Mutating a minibinder against a bacterial UspA domain

The surface covered by this 66-residue minibinder was a largely hydrophobic patch on a bacterial UspA domain-containing protein, formed by the edge of a β-strand, a neighbouring loop and the side of a helix. Every structure and outcome here was predicted by computer, and none was tested in the laboratory.

Target sequence: MRADNNQPVVAAIVGSHMDPNVTVTGALLAGQQSVPLLLLHVIEVSRALPVEASSDVALLSAEAVLAAAQDRIKQDLSKFQGIGVRTEIRQARRASTAIVETSLEENASAIVVGSHRFLGEHDCDLGPTATHVLRHAVMPVVLCYEPIR

Starting binder sequence: GSRVELDLRRNSEETFPFDIRIFEDGRLVEQIPLLIRFPITPEAPDPEADAQRYHRELLNAFDGYV

Binder residues 33 to 37, in its third strand, paired with target strand residues V141 to Y145. The binder's helix lay across target L28, L29, Q32 and Q33. Each round mutated the binder and compared the result with the parent sequence, meaning the best design up to that point.

1. The first round combined Y54H/A61Y in the binder's helix. Y54 had rested against target L29 and P140 and hydrogen-bonded to Q33, while A61 had touched target L28. The variant ranked far worse, and the model could not place it reliably. Histidine may have covered the nonpolar patch poorly, or tyrosine may have crowded L28, but the two effects could not be separated.

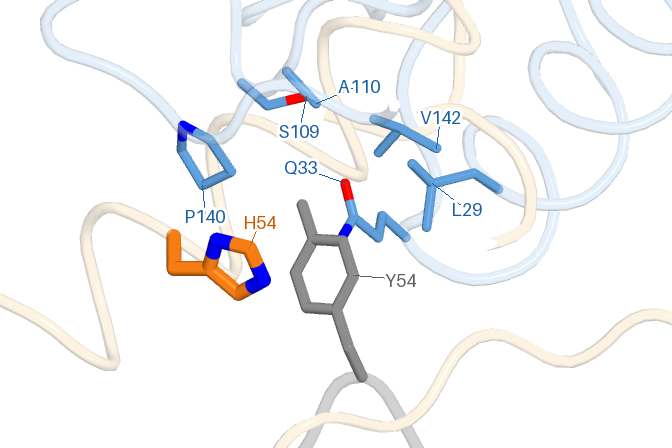
Y54H laid onto the parent's pose near target L29, Q33 and P140, with the old side chain gray, the new one orange and target residues blue. In every panel, a dashed line is a polar contact in that particular model; the description keeps to bonds found in a majority of the models.

2. F62E replaced a helix phenylalanine that lay against target L28. Predicted binding weakened sharply, and no dependable binding position emerged. A charged carboxylate is costly to bury beside a leucine, which probably made it a poor substitute for the ring.

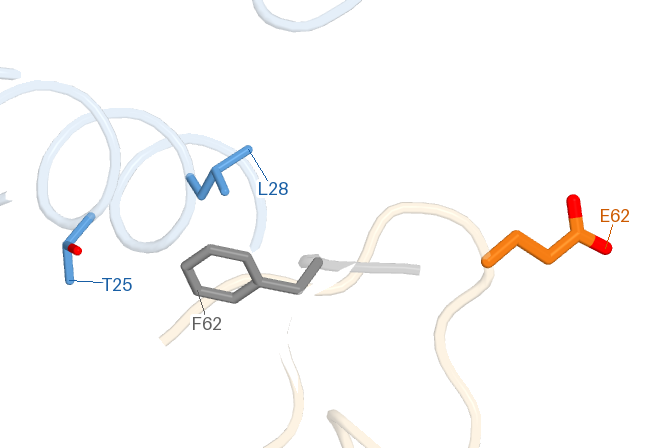
F62E laid onto the parent's pose, with target T25 and L28.

3. R53Q changed a helix arginine that only grazed target Q33. The design ranked far worse, with its placement uncertain. So faint a contact did not explain the drop, although the arginine might have mattered to the binder's own structure.

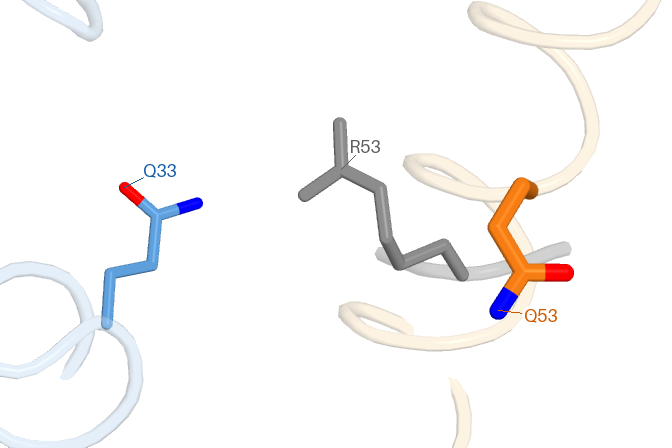
R53Q laid onto the parent's pose, with target Q33.

4. R37A/A61P altered both strand and helix. R37 had touched target L134, hydrogen-bonded to its backbone and paired backbone to backbone with V141; A61 had met target L28. The pair was predicted to weaken binding greatly, and the complex could not be modelled with confidence. Alanine lacks arginine's reach and proline disrupts helices, so either could have been responsible.

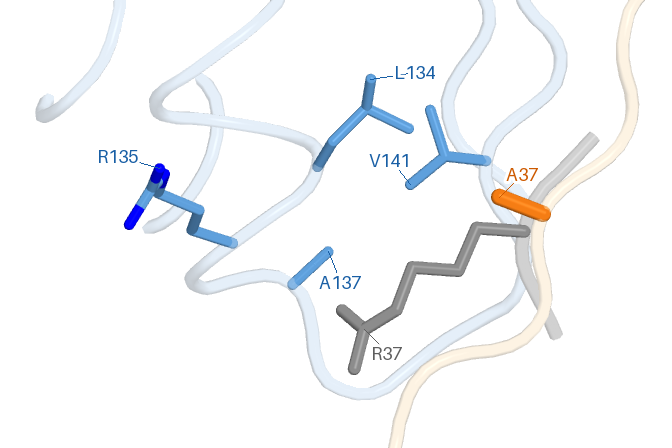
R37A with target L134, R135, A137 and V141.

5. Y65H changed the tyrosine near the end of the binder's helix, which contacted target V24, L28, K79 and F80. This variant ranked far below the parent sequence and had no trustworthy docking position. The smaller, more polar histidine was probably a poor match for that mostly hydrophobic site.

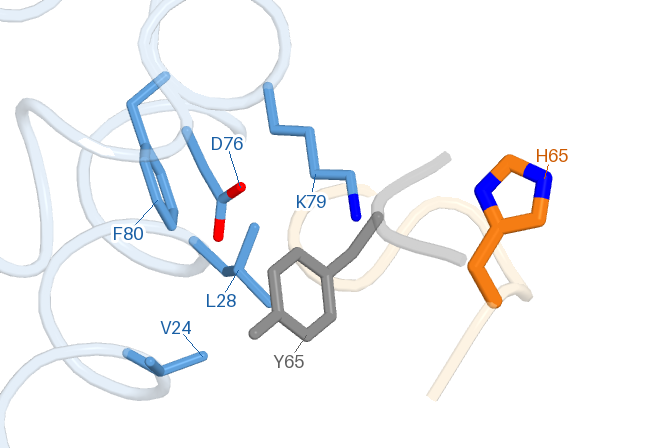
Y65H laid onto the parent's pose, with target V24, L28, K79 and F80.

6. I36A shortened a binder strand residue that sat against target V142. The predicted loss of binding was large, and the model settled on no reliable arrangement. Isoleucine both favors strands and supplies hydrophobic bulk, and alanine likely fell short in one or both respects.

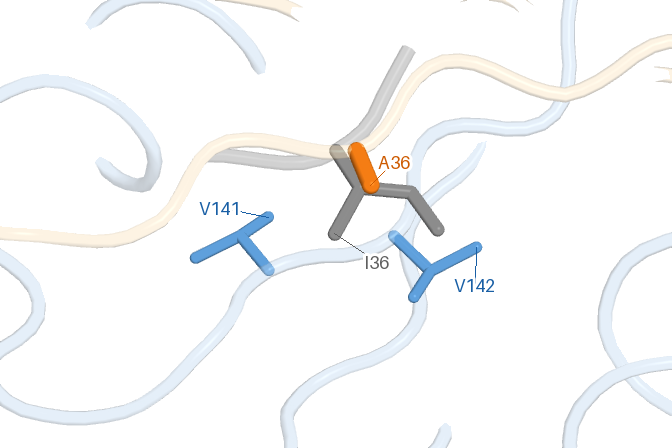
I36A with target V141 and V142.

7. Next came P33H/E57L. In the strand, P33 had made a backbone hydrogen bond with target Y145 and touched Y145 and P147. In the helix, E57 had contacted target Q32 and hydrogen-bonded to Q33. Together the mutations ranked better, and the variant became the parent sequence. H33 kept the proline's contacts, and L57 lay against both glutamines, although the hydrogen bonds from binder positions 54 and 57 to Q33 were gone. Relieving the strand of a proline or covering the glutamines with leucine could each have helped; neither was tested alone.

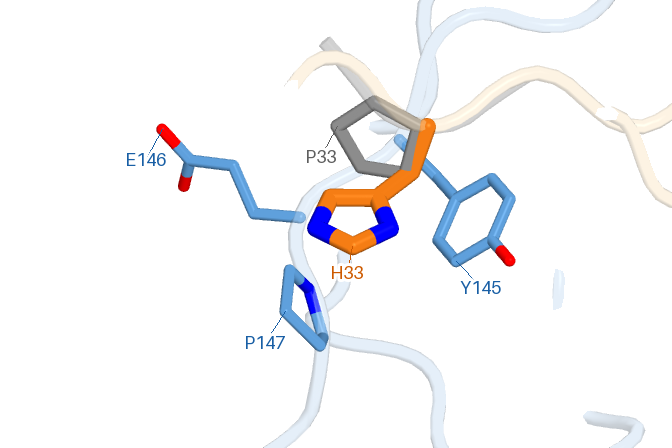
P33H with target Y145, E146 and P147.

8. P39F enlarged the loop proline just beyond the binder's pairing strand, where it had met target V138 and M139. The result ranked far worse. F39 touched target A137 and M139 but left V138, and binder R37 lost its packing against target L134. The compact, rigid proline may have held the loop in a shape that phenylalanine could not maintain.

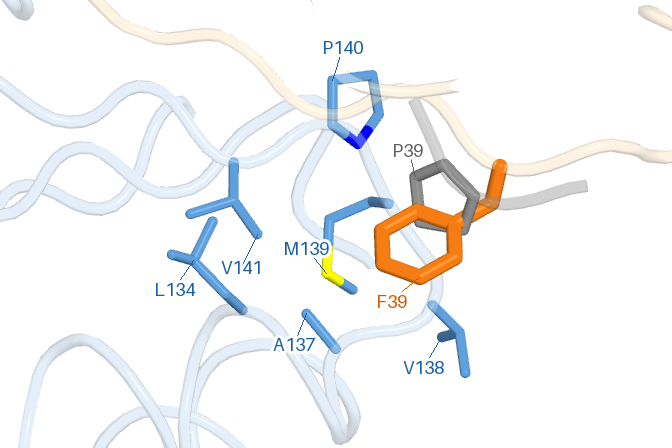
P39F with target L134, A137, V138 and M139.

9. I36A was tried on the parent sequence carrying P33H/E57L, again replacing the isoleucine beside target V142. It was predicted to weaken binding markedly. This time a complex could be modelled, and A36 only brushed target V141 and V142. That supported the idea that the position needed enough bulk to fill the space against the target strand.

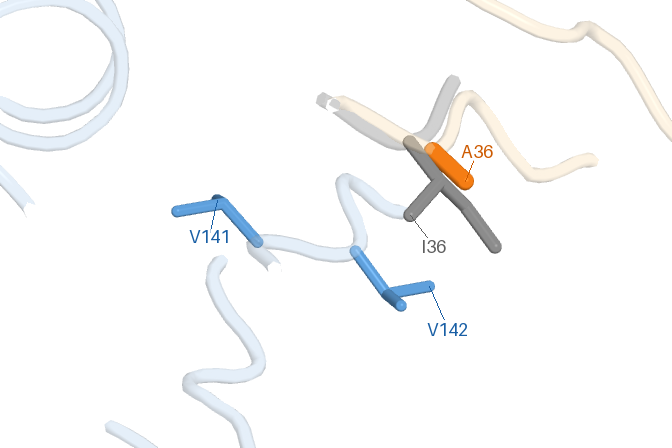
I36A beside target V141 and V142.

10. P17D changed a proline in the binder's second strand that had no consistent contact with the target. The mutation was predicted to strengthen binding and was carried forward, joining P33H/E57L in the parent sequence. D17 made only glancing contact with target Y145, too little to explain the gain. Removing a proline may have let the binder's own sheet form more regularly.

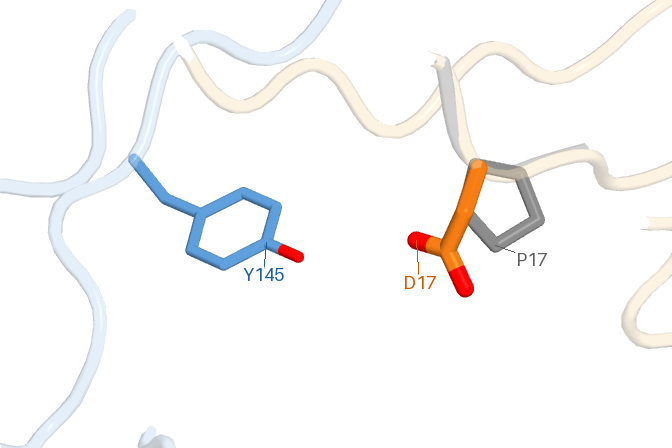
P17D with target Y145.

11. P39L/F62M exchanged the loop proline against target V138 and M139 and the helix phenylalanine against target L28. The ranking fell steeply. L39 retained only V138, and M62 scarcely reached L28. Binder Y54 also left target P140, and R37 lost a hydrogen bond that the parent sequence by then made to the backbone of target R135. Both replacements were hydrophobic, so shape probably mattered, though their separate costs were unknown.

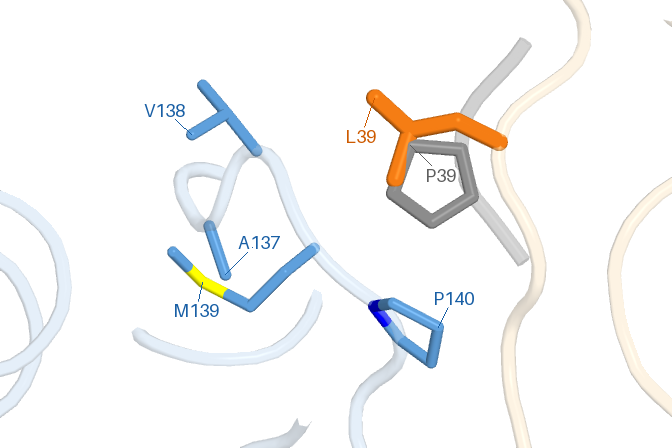
P39L with target A137, V138, M139 and P140.

12. H33L replaced the strand histidine that contacted target Y145 and P147 and paired with the Y145 backbone. Predicted binding was essentially unchanged, and the parent sequence kept histidine. L33 preserved those interactions. Elsewhere, binder L35 reached target R117 and binder P39 reached P140, while the R37 bond to target R135 disappeared. Position 33 apparently did not depend on histidine's particular chemistry.

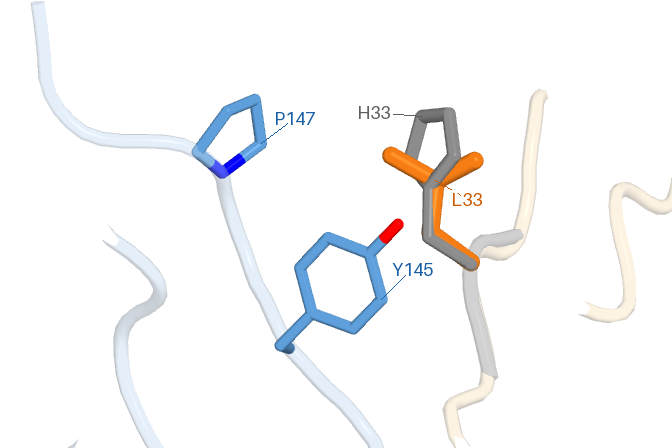
H33L with target Y145 and P147.

13. P39F was tested with P17D now present, again replacing the proline against target V138 and M139. It ranked worse, though by less than in round 8. F39 spread across target A137, V138, M139 and V141, while binder R37 lost its bond to target R135. Touching more of the target evidently did not make up for the proline, consistent with a role in shaping the loop.

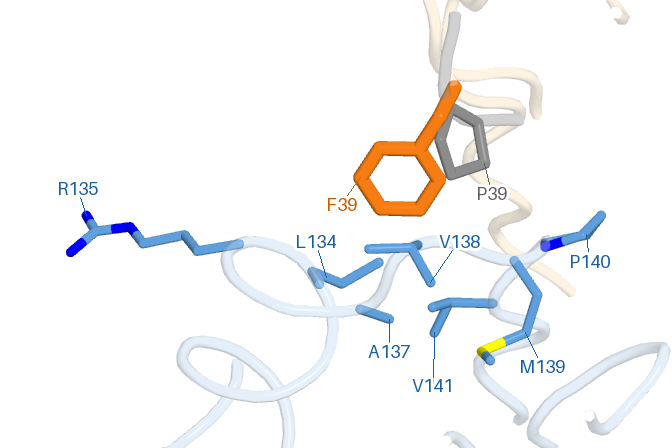
P39F with target R135, A137, V138, M139 and V141.

14. Y54L/L57N changed two helix residues: Y54 had covered target L29 and P140, and L57 had covered target Q32 and Q33. The model predicted much weaker binding. L54 held only L29, and N57 hardly met Q32. Binder A61 came away from target L28 and Q32, and the R37 bond to target R135 was lost, although binder P39 gained P140. The shorter side chains together seemed to loosen the helix's fit.

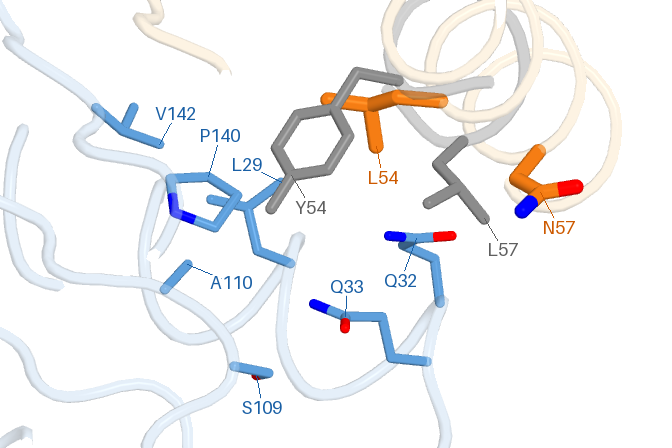
Y54L/L57N with target L29, Q32, Q33 and P140.

15. Y65L replaced the tyrosine that touched target V24, L28, K79 and F80 and whose backbone hydrogen-bonded to K79. The variant ranked about level with the parent sequence and was not adopted. L65 contacted target L28, L77 and F80 and kept the backbone bond, while binder G64 added another to K79. Binder Y54 left target P140 as P39 reached it, and the R37 bond to target R135 dropped out. Alongside round 5, this suggested that position 65 needed hydrophobic character more than a ring.

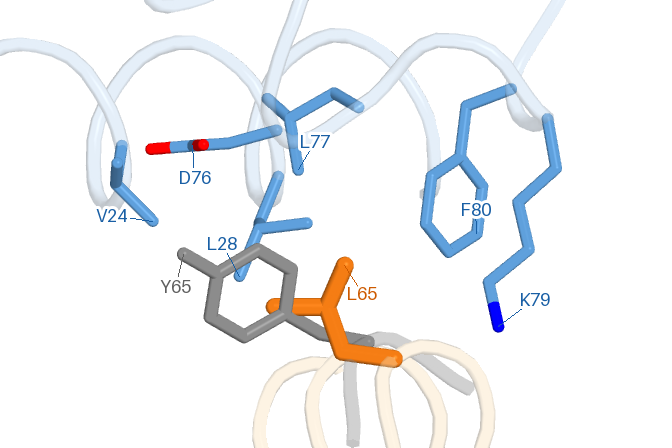
Y65L with target V24, L28, L77, K79 and F80.

16. L35V/F38W shortened one binder side chain and enlarged another. Strand residue L35 had paired with the backbone of target L143 and touched L143 and Y145; loop residue F38 had rested on target P140. The combination was predicted to weaken binding. Both new residues kept the same partners, but binder H33 traded target P147 for L119, Y54 lost target P140, and R37 lost its bond to target R135. The altered sizes may have shifted the fit, with neither mutation individually implicated.

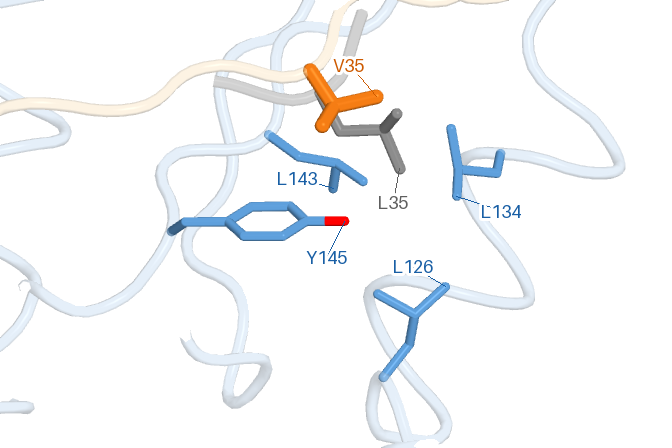
L35V with target L126, L134, L143 and Y145.

17. P39W/Y65D changed the loop proline beside target V138 and M139 and the helix tyrosine against target V24, L28, K79 and F80. It ranked far worse. W39 touched only V138, D65 made no lasting target contact, and the bond from binder R37 to target R135 was absent. Aspartate likely suited the hydrophobic site poorly despite the nearby lysine, but the proline replacement could also have caused the loss.

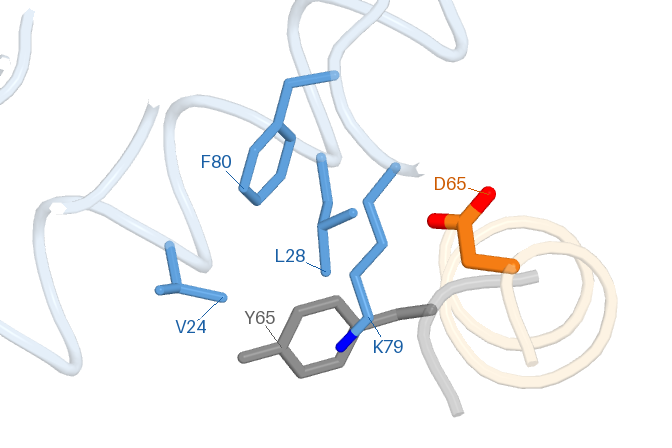
Y65D with target V24, L28, K79 and F80.

18. H55F/N60R changed two helix positions, of which H55 had no regular target contact and N60 just skimmed target Q32. The ranking hardly moved, and the parent sequence was retained. F55 still made no steady contact, while R60 lay against Q32. That added contact at the rim of the interface brought no evident benefit in this pair.

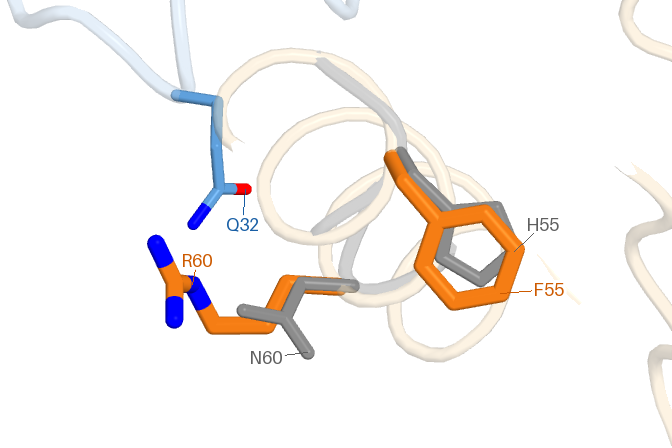
H55F/N60R with target Q32.

The best design overall was the one from round 10, carrying P17D/P33H/E57L. It ranked far better than the starting binder, and its interface was predicted with confidence.

Final binder sequence: GSRVELDLRRNSEETFDFDIRIFEDGRLVEQIHLLIRFPITPEAPDPEADAQRYHRLLLNAFDGYV

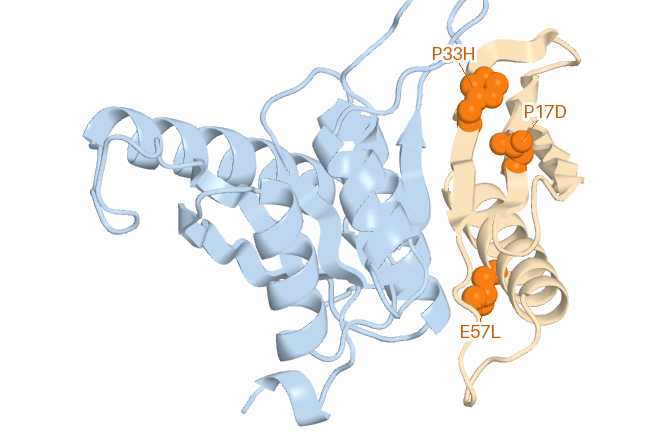
The whole final complex, with the target pale blue, the binder pale orange and the side chains that differ from the start as orange spheres.

The predictions favored a binder that paired its backbone with target V141, L143 and Y145 and lined that strand with sizeable hydrophobic side chains. Binder I36 against target V142 had the clearest support, since alanine ranked far worse in both backgrounds. L34 was never varied, and L35 and R37 changed only in pairs, so their individual roles rested on their contacts. Position 33 accepted histidine or leucine, and position 17 did better with aspartate than proline. Proline was favored at binder position 39, beside target V138 and M139, where every variant with a larger residue ranked worse.

Along the binder's helix, the predictions favored nonpolar cover for target L28, L29 and F80: phenylalanine at 62, tyrosine or leucine at 65 and, on evidence from paired mutations, tyrosine at 54, alanine at 61 and leucine at 57 against target Q32 and Q33. They also favored keeping R53, for reasons its contacts did not reveal. The changes they disfavored were polar or charged residues on the hydrophobic patch, loss of bulk against the target strand, and large side chains in place of the loop proline.